The target is a DNA alkylation repair enzyme from Jannaschia, or possibly one domain of it. The site is a mostly helical surface that mixes alanines, glycines and larger hydrophobic residues with a scattering of charges. A 63-residue minibinder faces it with three strands and a loop.

Target sequence: MSGEDAVEGPAARHALQAKKAEIVEALRNLGETDRAAKDRAANRTDRETWGVPGEALNELAKDLRGALSVDQRVLIADAIWRDGVFDGRLLACKLLTQARIRPDGGAWTLLSAWVFHFDCRAIADAGAGALQRRLMADPERSEVLDEWAGASNVWTRRSVFAATAGFAKLVHPSDAQMAVRERVLGWAETMRDDKRPVIRQAIDAWLRDLSKHDPDRVAAFRAG

Starting binder: MEINILRWKAPDEYLVTLLVQYKRKVYRFSEVSETKTYEEIVKELKKEAYKYIKKLEEKDALQ

The two are predicted to dock like this:
Amino acid sequence: MSGEDAVEGPAARHALQAKKAEIVEALRNLGETDRAAKDRAANRTDRETWGVPGEALNELAKDLRGALSVDQRVLIADAIWRDGVFDGRLLACKLLTQARIRPDGGAWTLLSAWVFHFDCRAIADAGAGALQRRLMADPERSEVLDEWAGASNVWTRRSVFAATAGFAKLVHPSDAQMAVRERVLGWAETMRDDKRPVIRQAIDAWLRDLSKHDPDRVAAFRAG
Amino acid sequence: MEINILRWKAPDEYLVTLLVQYKRKVYRFSEVSETKTYEEIVKELKKEAYKYIKKLEEKDALQ
């Protein structure tokens, strides 16, 4: 990092920091003590947790997506993610969850790095939702997921299924979308007997979705 | 190397940040100026990013 300069002088650095702080305080104020305990237990997480209800989190994210430019959202999401608070990481993912983001390379760069740091179900699911939109926007990005499929982190491996769930649900997939389906089926074959239940459950869910749209392909996968 | 250029505008200046991913990590290169154009800042940050990433690539190649 180079940068900068005199902290007190750069108004733009101060504005970013002030906006981040405002957002973090707003998020924290939506927290509920009883829910925080439930979230920590359900996710088996040691992260600082504020118990923001899902509906409140989604509403704040929606308001911020409307109020901030794409660049601002990426910069804010990066800063909030790096604090490491459970609810903050959920918000960071939701800020980047939108079908049309232009340009979307910043969102993709953050999300594809974050996947190696998923450590619980809620954060992995929020990240998968955002990742799915970026993969739908550019299916060739699925090549990057080969590295995730081989990762030691179980939530990283799981994400190759969670982030591609929408491809299994397509009614009229393009050739590029069908190629993603075949890539996922290759990962499913490789991980068929994975010892971690969360992986087998992710494979089963993905195949169940595909069977509603291409039952013959699922039958072929299971026969092999 | 994919470089993503982000800016945050304030009165009379810009904060420009480059996000660069290398081997699962995101590297950040930032600059603020009242006197340089956006294009000048981007050009300088790209030079810095390429130089830094190239050193990382060389270090990794030795392992």

Every structure and binding outcome described here comes from computation, with no experiment behind it. Each variant is compared with its parent, the best design so far, and a substitution is carried forward only if it improves on that parent.

The first variant is E13I, on the binder's second strand. Glu13 rests against the target's Pro10, Ala11 and Ala12 and hydrogen-bonds to the backbone of both alanines. The substitution is predicted to be harmful. Isoleucine only grazes Ala12, and its hydrocarbon side chain cannot make hydrogen bonds, which probably costs more than a little new packing elsewhere can repay.

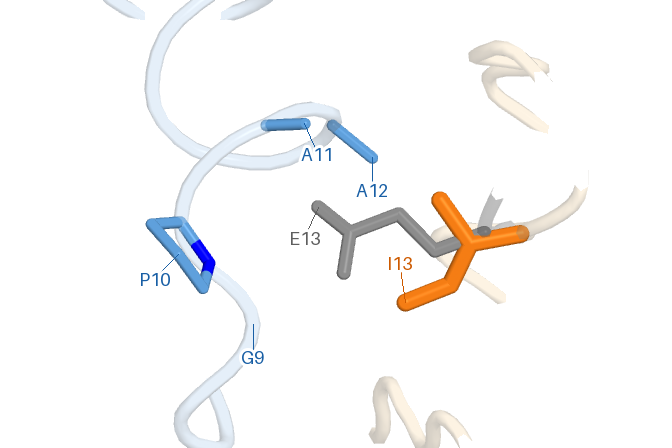
E13I beside target Pro10, Ala11 and Ala12, with the old side chain in gray, the new one in orange and target residues in blue. In every panel, a dashed line is a polar contact in that particular model; a bond that most other predictions lack is treated as absent in the text.

On the third strand, V26H replaces a valine that touches the target's Thr109. This is also predicted to be harmful. Histidine meets target Leu110 instead, and farther away the binder's Glu13 loses its hydrogen bond to Ala12. A larger, more polar ring may fit this spot less comfortably than a compact valine.

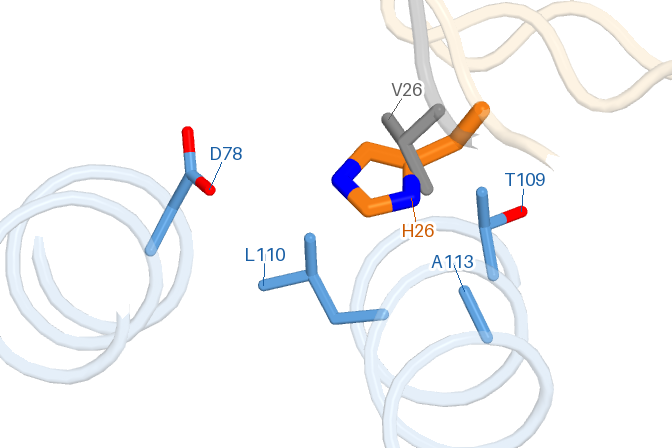
V26H with target Thr109, Leu110 and Ala113.

L15P puts proline into the second strand, where leucine lies against the target's Arg13. The prediction is that it is very harmful. Proline has no stable target contact, the binder shifts, and its Ala10 and Glu13 lose packing with the target's Pro10 to Ala12 stretch. Proline lacks a backbone NH and restricts backbone angles, so a distorted strand is the likely cause.

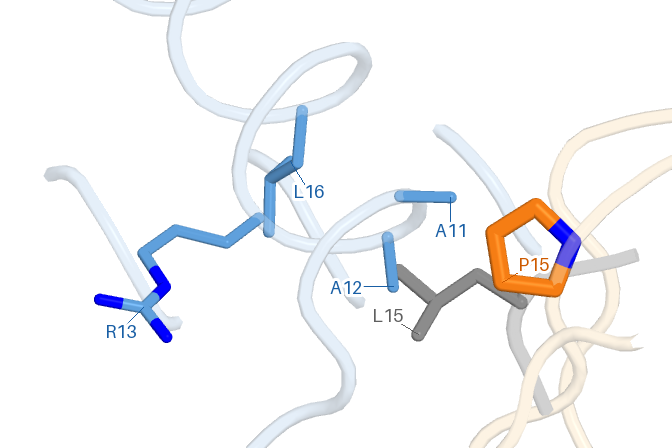
L15P near target Ala12, Arg13 and Leu16.

The binder's Glu31, on the third strand, has no lasting contact with the target, and E31L makes it hydrophobic. The change is predicted to be harmless, with no gain to carry forward. Leucine does not engage the target either. The same Ala10 and Glu13 packing disappears as with L15P, suggesting that those losses alone do not explain the proline result.

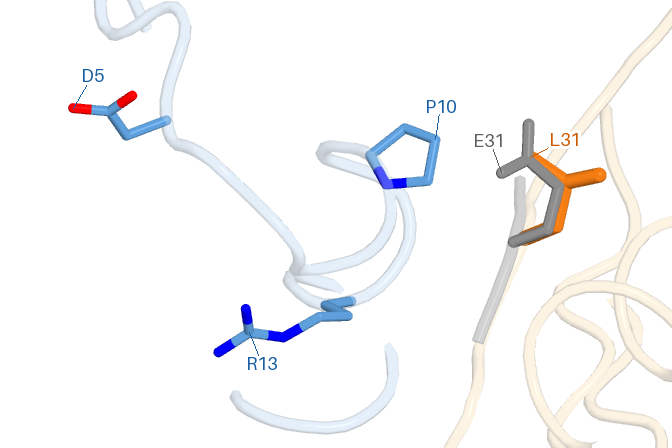
E31L shown with target Asp5, Pro10 and Arg13.

W8L shrinks a first-strand tryptophan that spans two parts of the target: Ala15, Leu16 and Lys19 on one side, and Gln72, Leu75 and Ile76 on the other. It is predicted to be harmful. Leucine keeps Leu16, Gln72 and Leu75 and picks up Asp71, but no longer reaches the rest. It seems too small to fill the space between the helices.

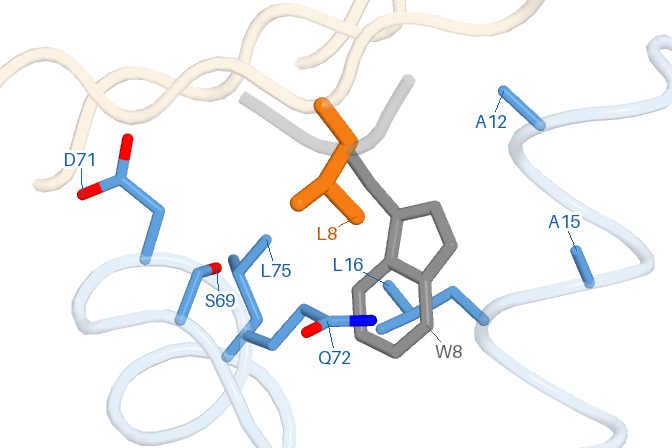
W8L among target Leu16, Asp71, Gln72 and Leu75.

In a binder loop, Arg24 leans on the target's Phe116 and forms a salt bridge with Glu147. R24K, which keeps the positive charge, is predicted to be harmful. Lysine preserves the salt bridge but loses Phe116. Charge alone appears insufficient, perhaps because arginine's flat tip suits an aromatic neighbor better than lysine's amine does.

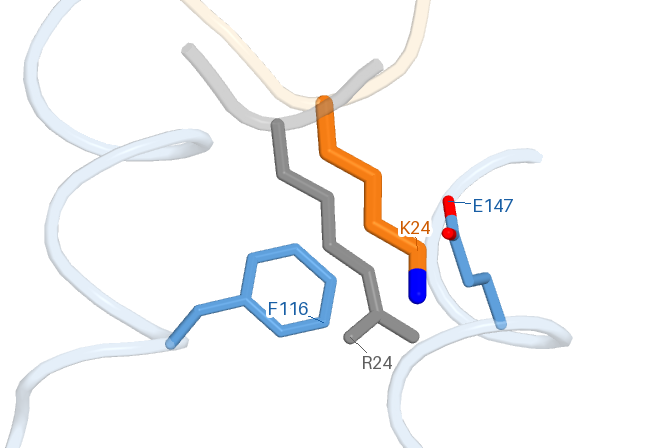
R24K next to target Phe116 and Glu147.

A10E lengthens a first-strand alanine that touches the target's Ala11 and Ala12. This substitution is predicted to be helpful, and the variant becomes the parent. Glutamate lies against Ala12 and Ala15. No salt bridge appears, so the benefit may come from its longer reach along the target helix.

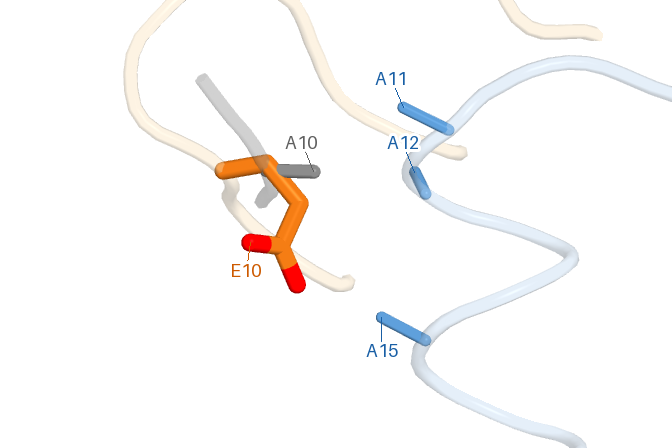
A10E alongside target Ala11, Ala12 and Ala15.

With Glu10 in place, L19Y changes a second-strand leucine that contacts the target's Leu110. Tyrosine is predicted to be harmful here, although it keeps Leu110, reaches Val74 and hydrogen-bonds to Asp78. The contacts do not explain the decline. Accommodating the large ring, or partly shielding Asp78 from water, may carry a cost.

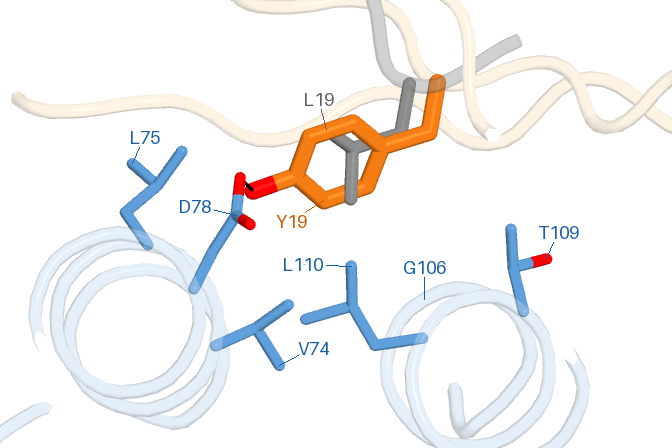
L19Y with target Val74, Asp78 and Leu110.

W8F puts a smaller aromatic in place of the tryptophan that bridges the target's Leu16 and Leu75 helices. It is predicted to be very harmful. Phenylalanine touches Ala12, Ala15, Leu16 and Gln72 but gives up Lys19, Leu75 and Ile76. Together with W8L, this suggests that the site needs the full breadth of tryptophan's fused rings, beyond simply being hydrophobic or aromatic.

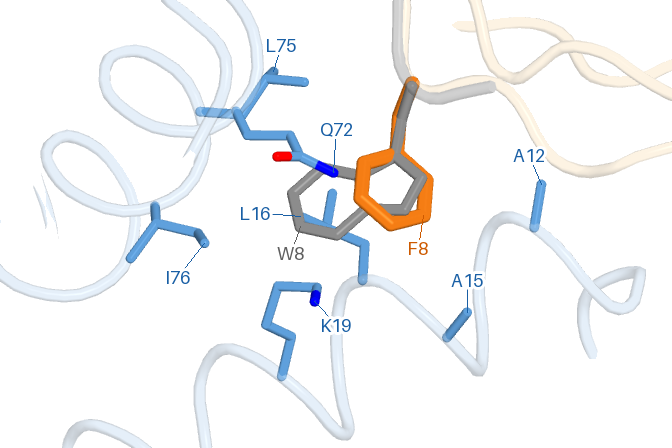
W8F amid target Ala15, Leu16, Gln72 and Leu75.

In the current parent, the binder's Leu15 only brushes the target's Ala12 and Leu16. Giving it a negative charge with L15E is predicted to be harmful. Glutamate touches target Arg13 without forming a salt bridge, while binder Glu10 loses contact with Ala12 and binder Glu13 loses its hydrogen bond to Ala11. Another acid near those glutamates may unsettle this corner.

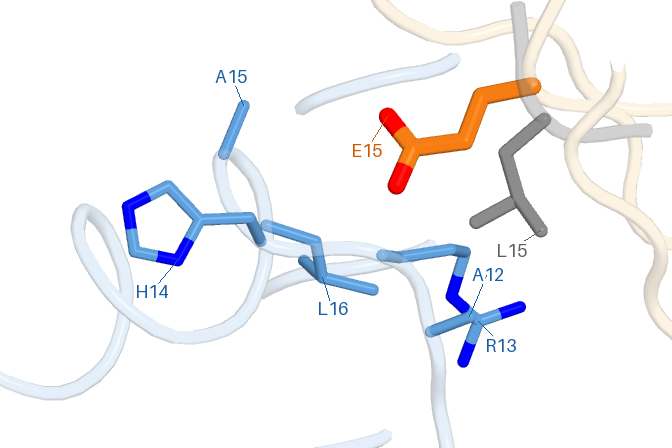
L15E near target Ala12, Arg13 and Leu16.

E13S shortens the glutamate that now sits against the target's Pro10 and Ala11 and hydrogen-bonds to the Ala11 backbone. The change is predicted to be helpful and joins A10E in the parent. Serine bonds to the backbone of target Ala12, while binder Trp8 gains contact with Ala12 and binder Glu10 with Ala11. Unlike isoleucine, serine keeps a backbone hydrogen bond, and its small size probably lets its neighbors settle closer.

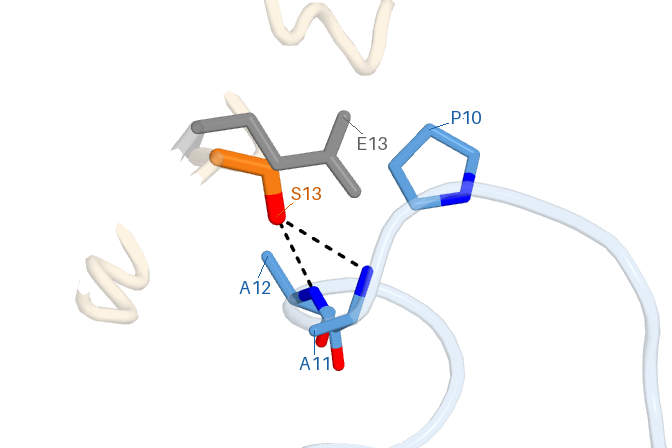
E13S beside target Pro10, Ala11 and Ala12.

R24N removes the charge from the loop arginine that contacts the target's Phe116 and pairs with Glu147. It is predicted to be harmless, and the parent stays as it is. Asparagine retains Phe116 and replaces the salt bridge with a hydrogen bond to Glu147. Set beside R24K, this hints that touching the aromatic ring matters more than carrying a positive charge.

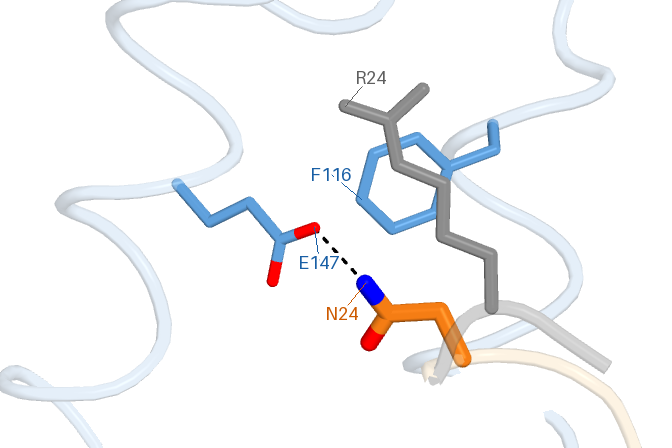
R24N with target Phe116 and Glu147.

On the second strand, Y14Q replaces a tyrosine that makes only glancing contact with the target's Ala12. Glutamine is predicted to be helpful, so it is carried forward with Glu10 and Ser13. Its contact with Ala12 is just as faint, and the interface offers no clear explanation. An effect on the binder's own structure is possible.

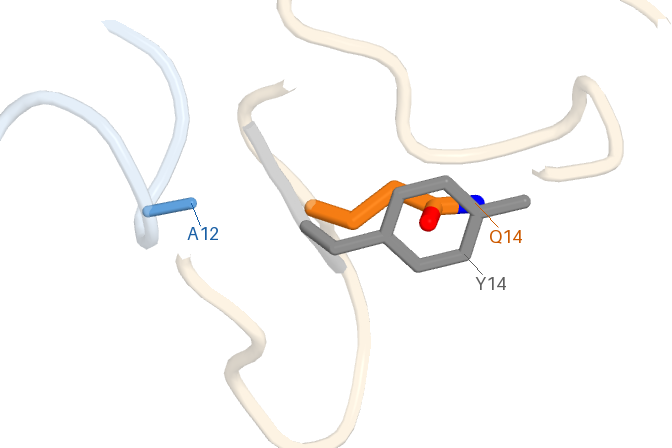
Y14Q near target Ala12.

L15M alters the leucine that now skims the target's Ala12, Arg13 and Leu16. This swap is predicted to be harmless and is not kept. Methionine sits more firmly against Leu16. Given the proline and glutamate results, the position seems to favor an uncharged, hydrophobic residue that is comfortable in a strand.

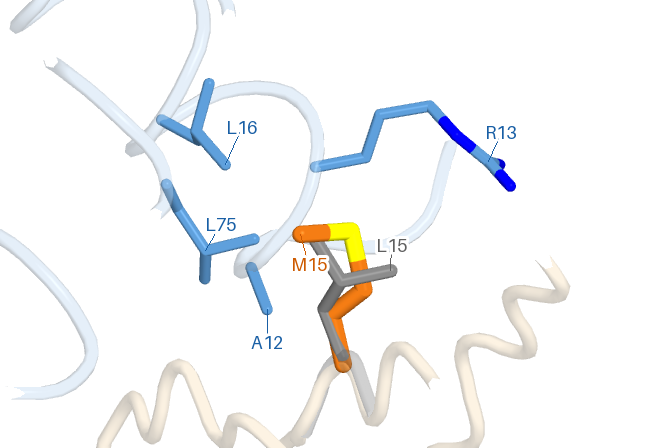
L15M with target Ala12, Arg13, Leu16 and Leu75.

Asn4, on the binder's first strand, nestles against the target's Gly105 and Gly106 and hydrogen-bonds to the Gly105 backbone and to Thr109. N4L, a nonpolar replacement of similar size, is predicted to be very harmful. Leucine retains only a contact with Gly105, the binder moves, and its Trp8 and Glu10 lose some packing. Asparagine's hydrogen bonds likely help hold the whole strand in position.

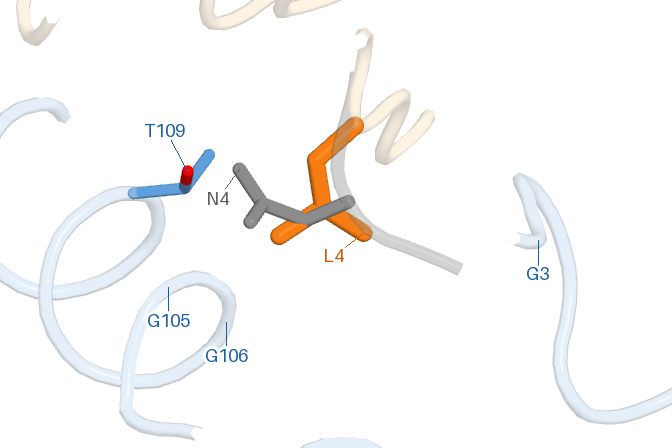
N4L beside target Gly105, Gly106 and Thr109.

R7F changes a first-strand arginine whose backbone hydrogen-bonds to the target's Asp71. The substitution is predicted to be very harmful. The variant cannot be placed on the target with confidence, so no new contacts can be assigned. Phenylalanine could in principle make the same backbone bond, which leaves the cause uncertain. Arginine's charge may matter near Asp71, or its side chain may support the binder's fold.

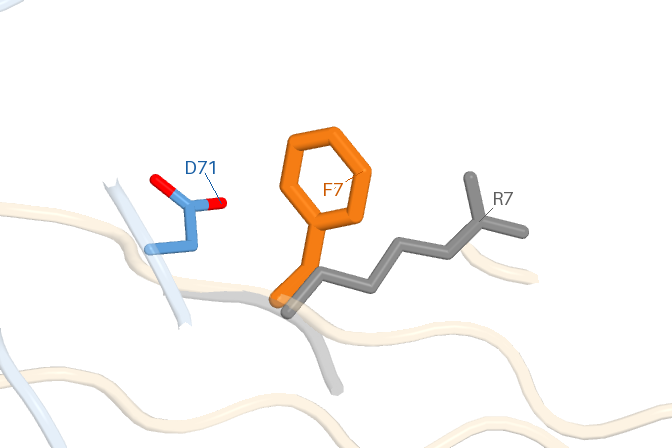
R7F near target Asp71, with the variant laid onto its parent's pose.

L19H puts histidine where leucine meets the target's Leu110. The prediction is that it is harmless, and leucine stays. Histidine keeps Leu110 while touching and hydrogen-bonding to target Asp78. Tyrosine makes that bond too and fares worse against its own parent, so the smaller ring may be easier to accommodate, with the bond bringing little net benefit.

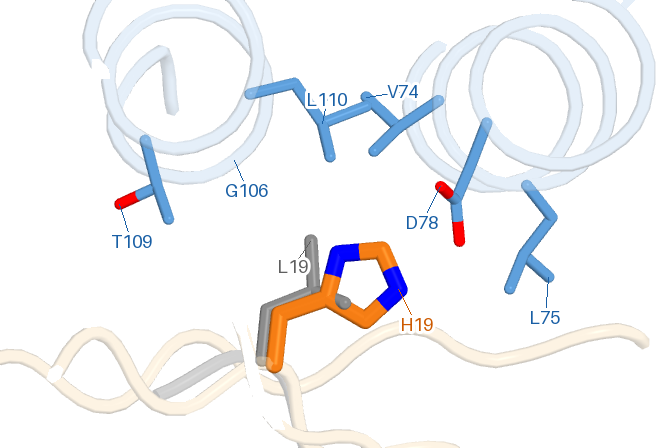
L19H among target Val74, Asp78 and Leu110.

Q21S shortens a second-strand glutamine that hydrogen-bonds to the target's Ser112. It is predicted to be harmless and leaves the parent unchanged. Serine loses the bond and makes only light contact with target Thr109. The original bond probably contributes little, as often happens when water can satisfy the same polar groups.

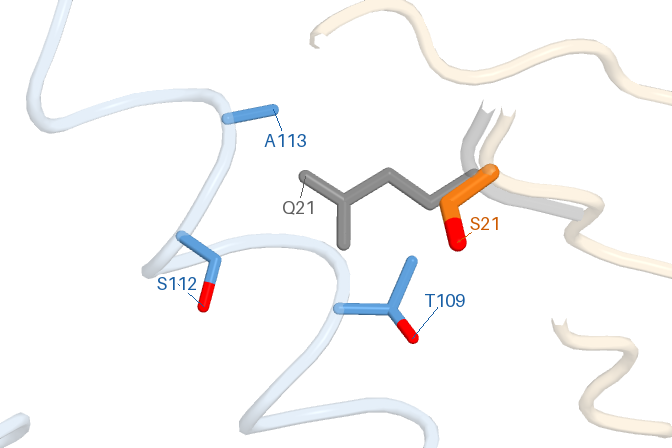
Q21S with target Thr109, Ser112 and Ala113.

The best design overall combines A10E, E13S and Y14Q. It is predicted to be far better than the starting binder, and its interface is modelled with confidence.

Final binder: MEINILRWKEPDSQLVTLLVQYKRKVYRFSEVSETKTYEEIVKELKKEAYKYIKKLEEKDALQ

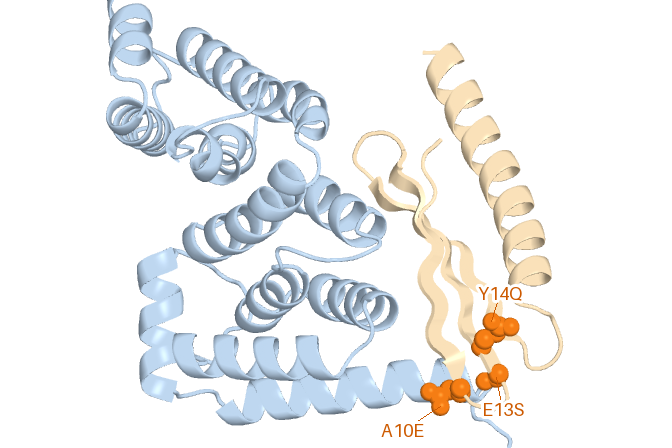
The final complex, with the target in pale blue, the binder in pale orange and the side chains changed by A10E, E13S and Y14Q as orange spheres.

For this target, the predictions favor a binder anchored by its first strand. That means a broad tryptophan at position 8 to span the target's Leu16 and Leu75 helices, an asparagine at position 4 to hydrogen-bond with Gly105 and Thr109, and arginine retained at position 7. Binder Leu6 and Thr17 also touch target Leu75, and binder Arg28 pairs with target Asp78, though no variant tests them.

Near the target's Ala11 and Ala12, the favored binder residues are a long glutamate at position 10, a small hydrogen-bonding serine at 13 and, for unclear reasons, glutamine at 14. Position 15 accepts leucine or methionine, position 19 accepts leucine or histidine, and position 26 prefers compact valine to histidine. Position 24 does best with a side chain that engages both Phe116 and Glu147 on the target.

The predictions argue against shrinking the binder's Trp8, replacing its hydrogen-bonding side chains at 4 or 13 with hydrophobic ones, and placing phenylalanine at 7, proline or glutamate at 15, or tyrosine at 19.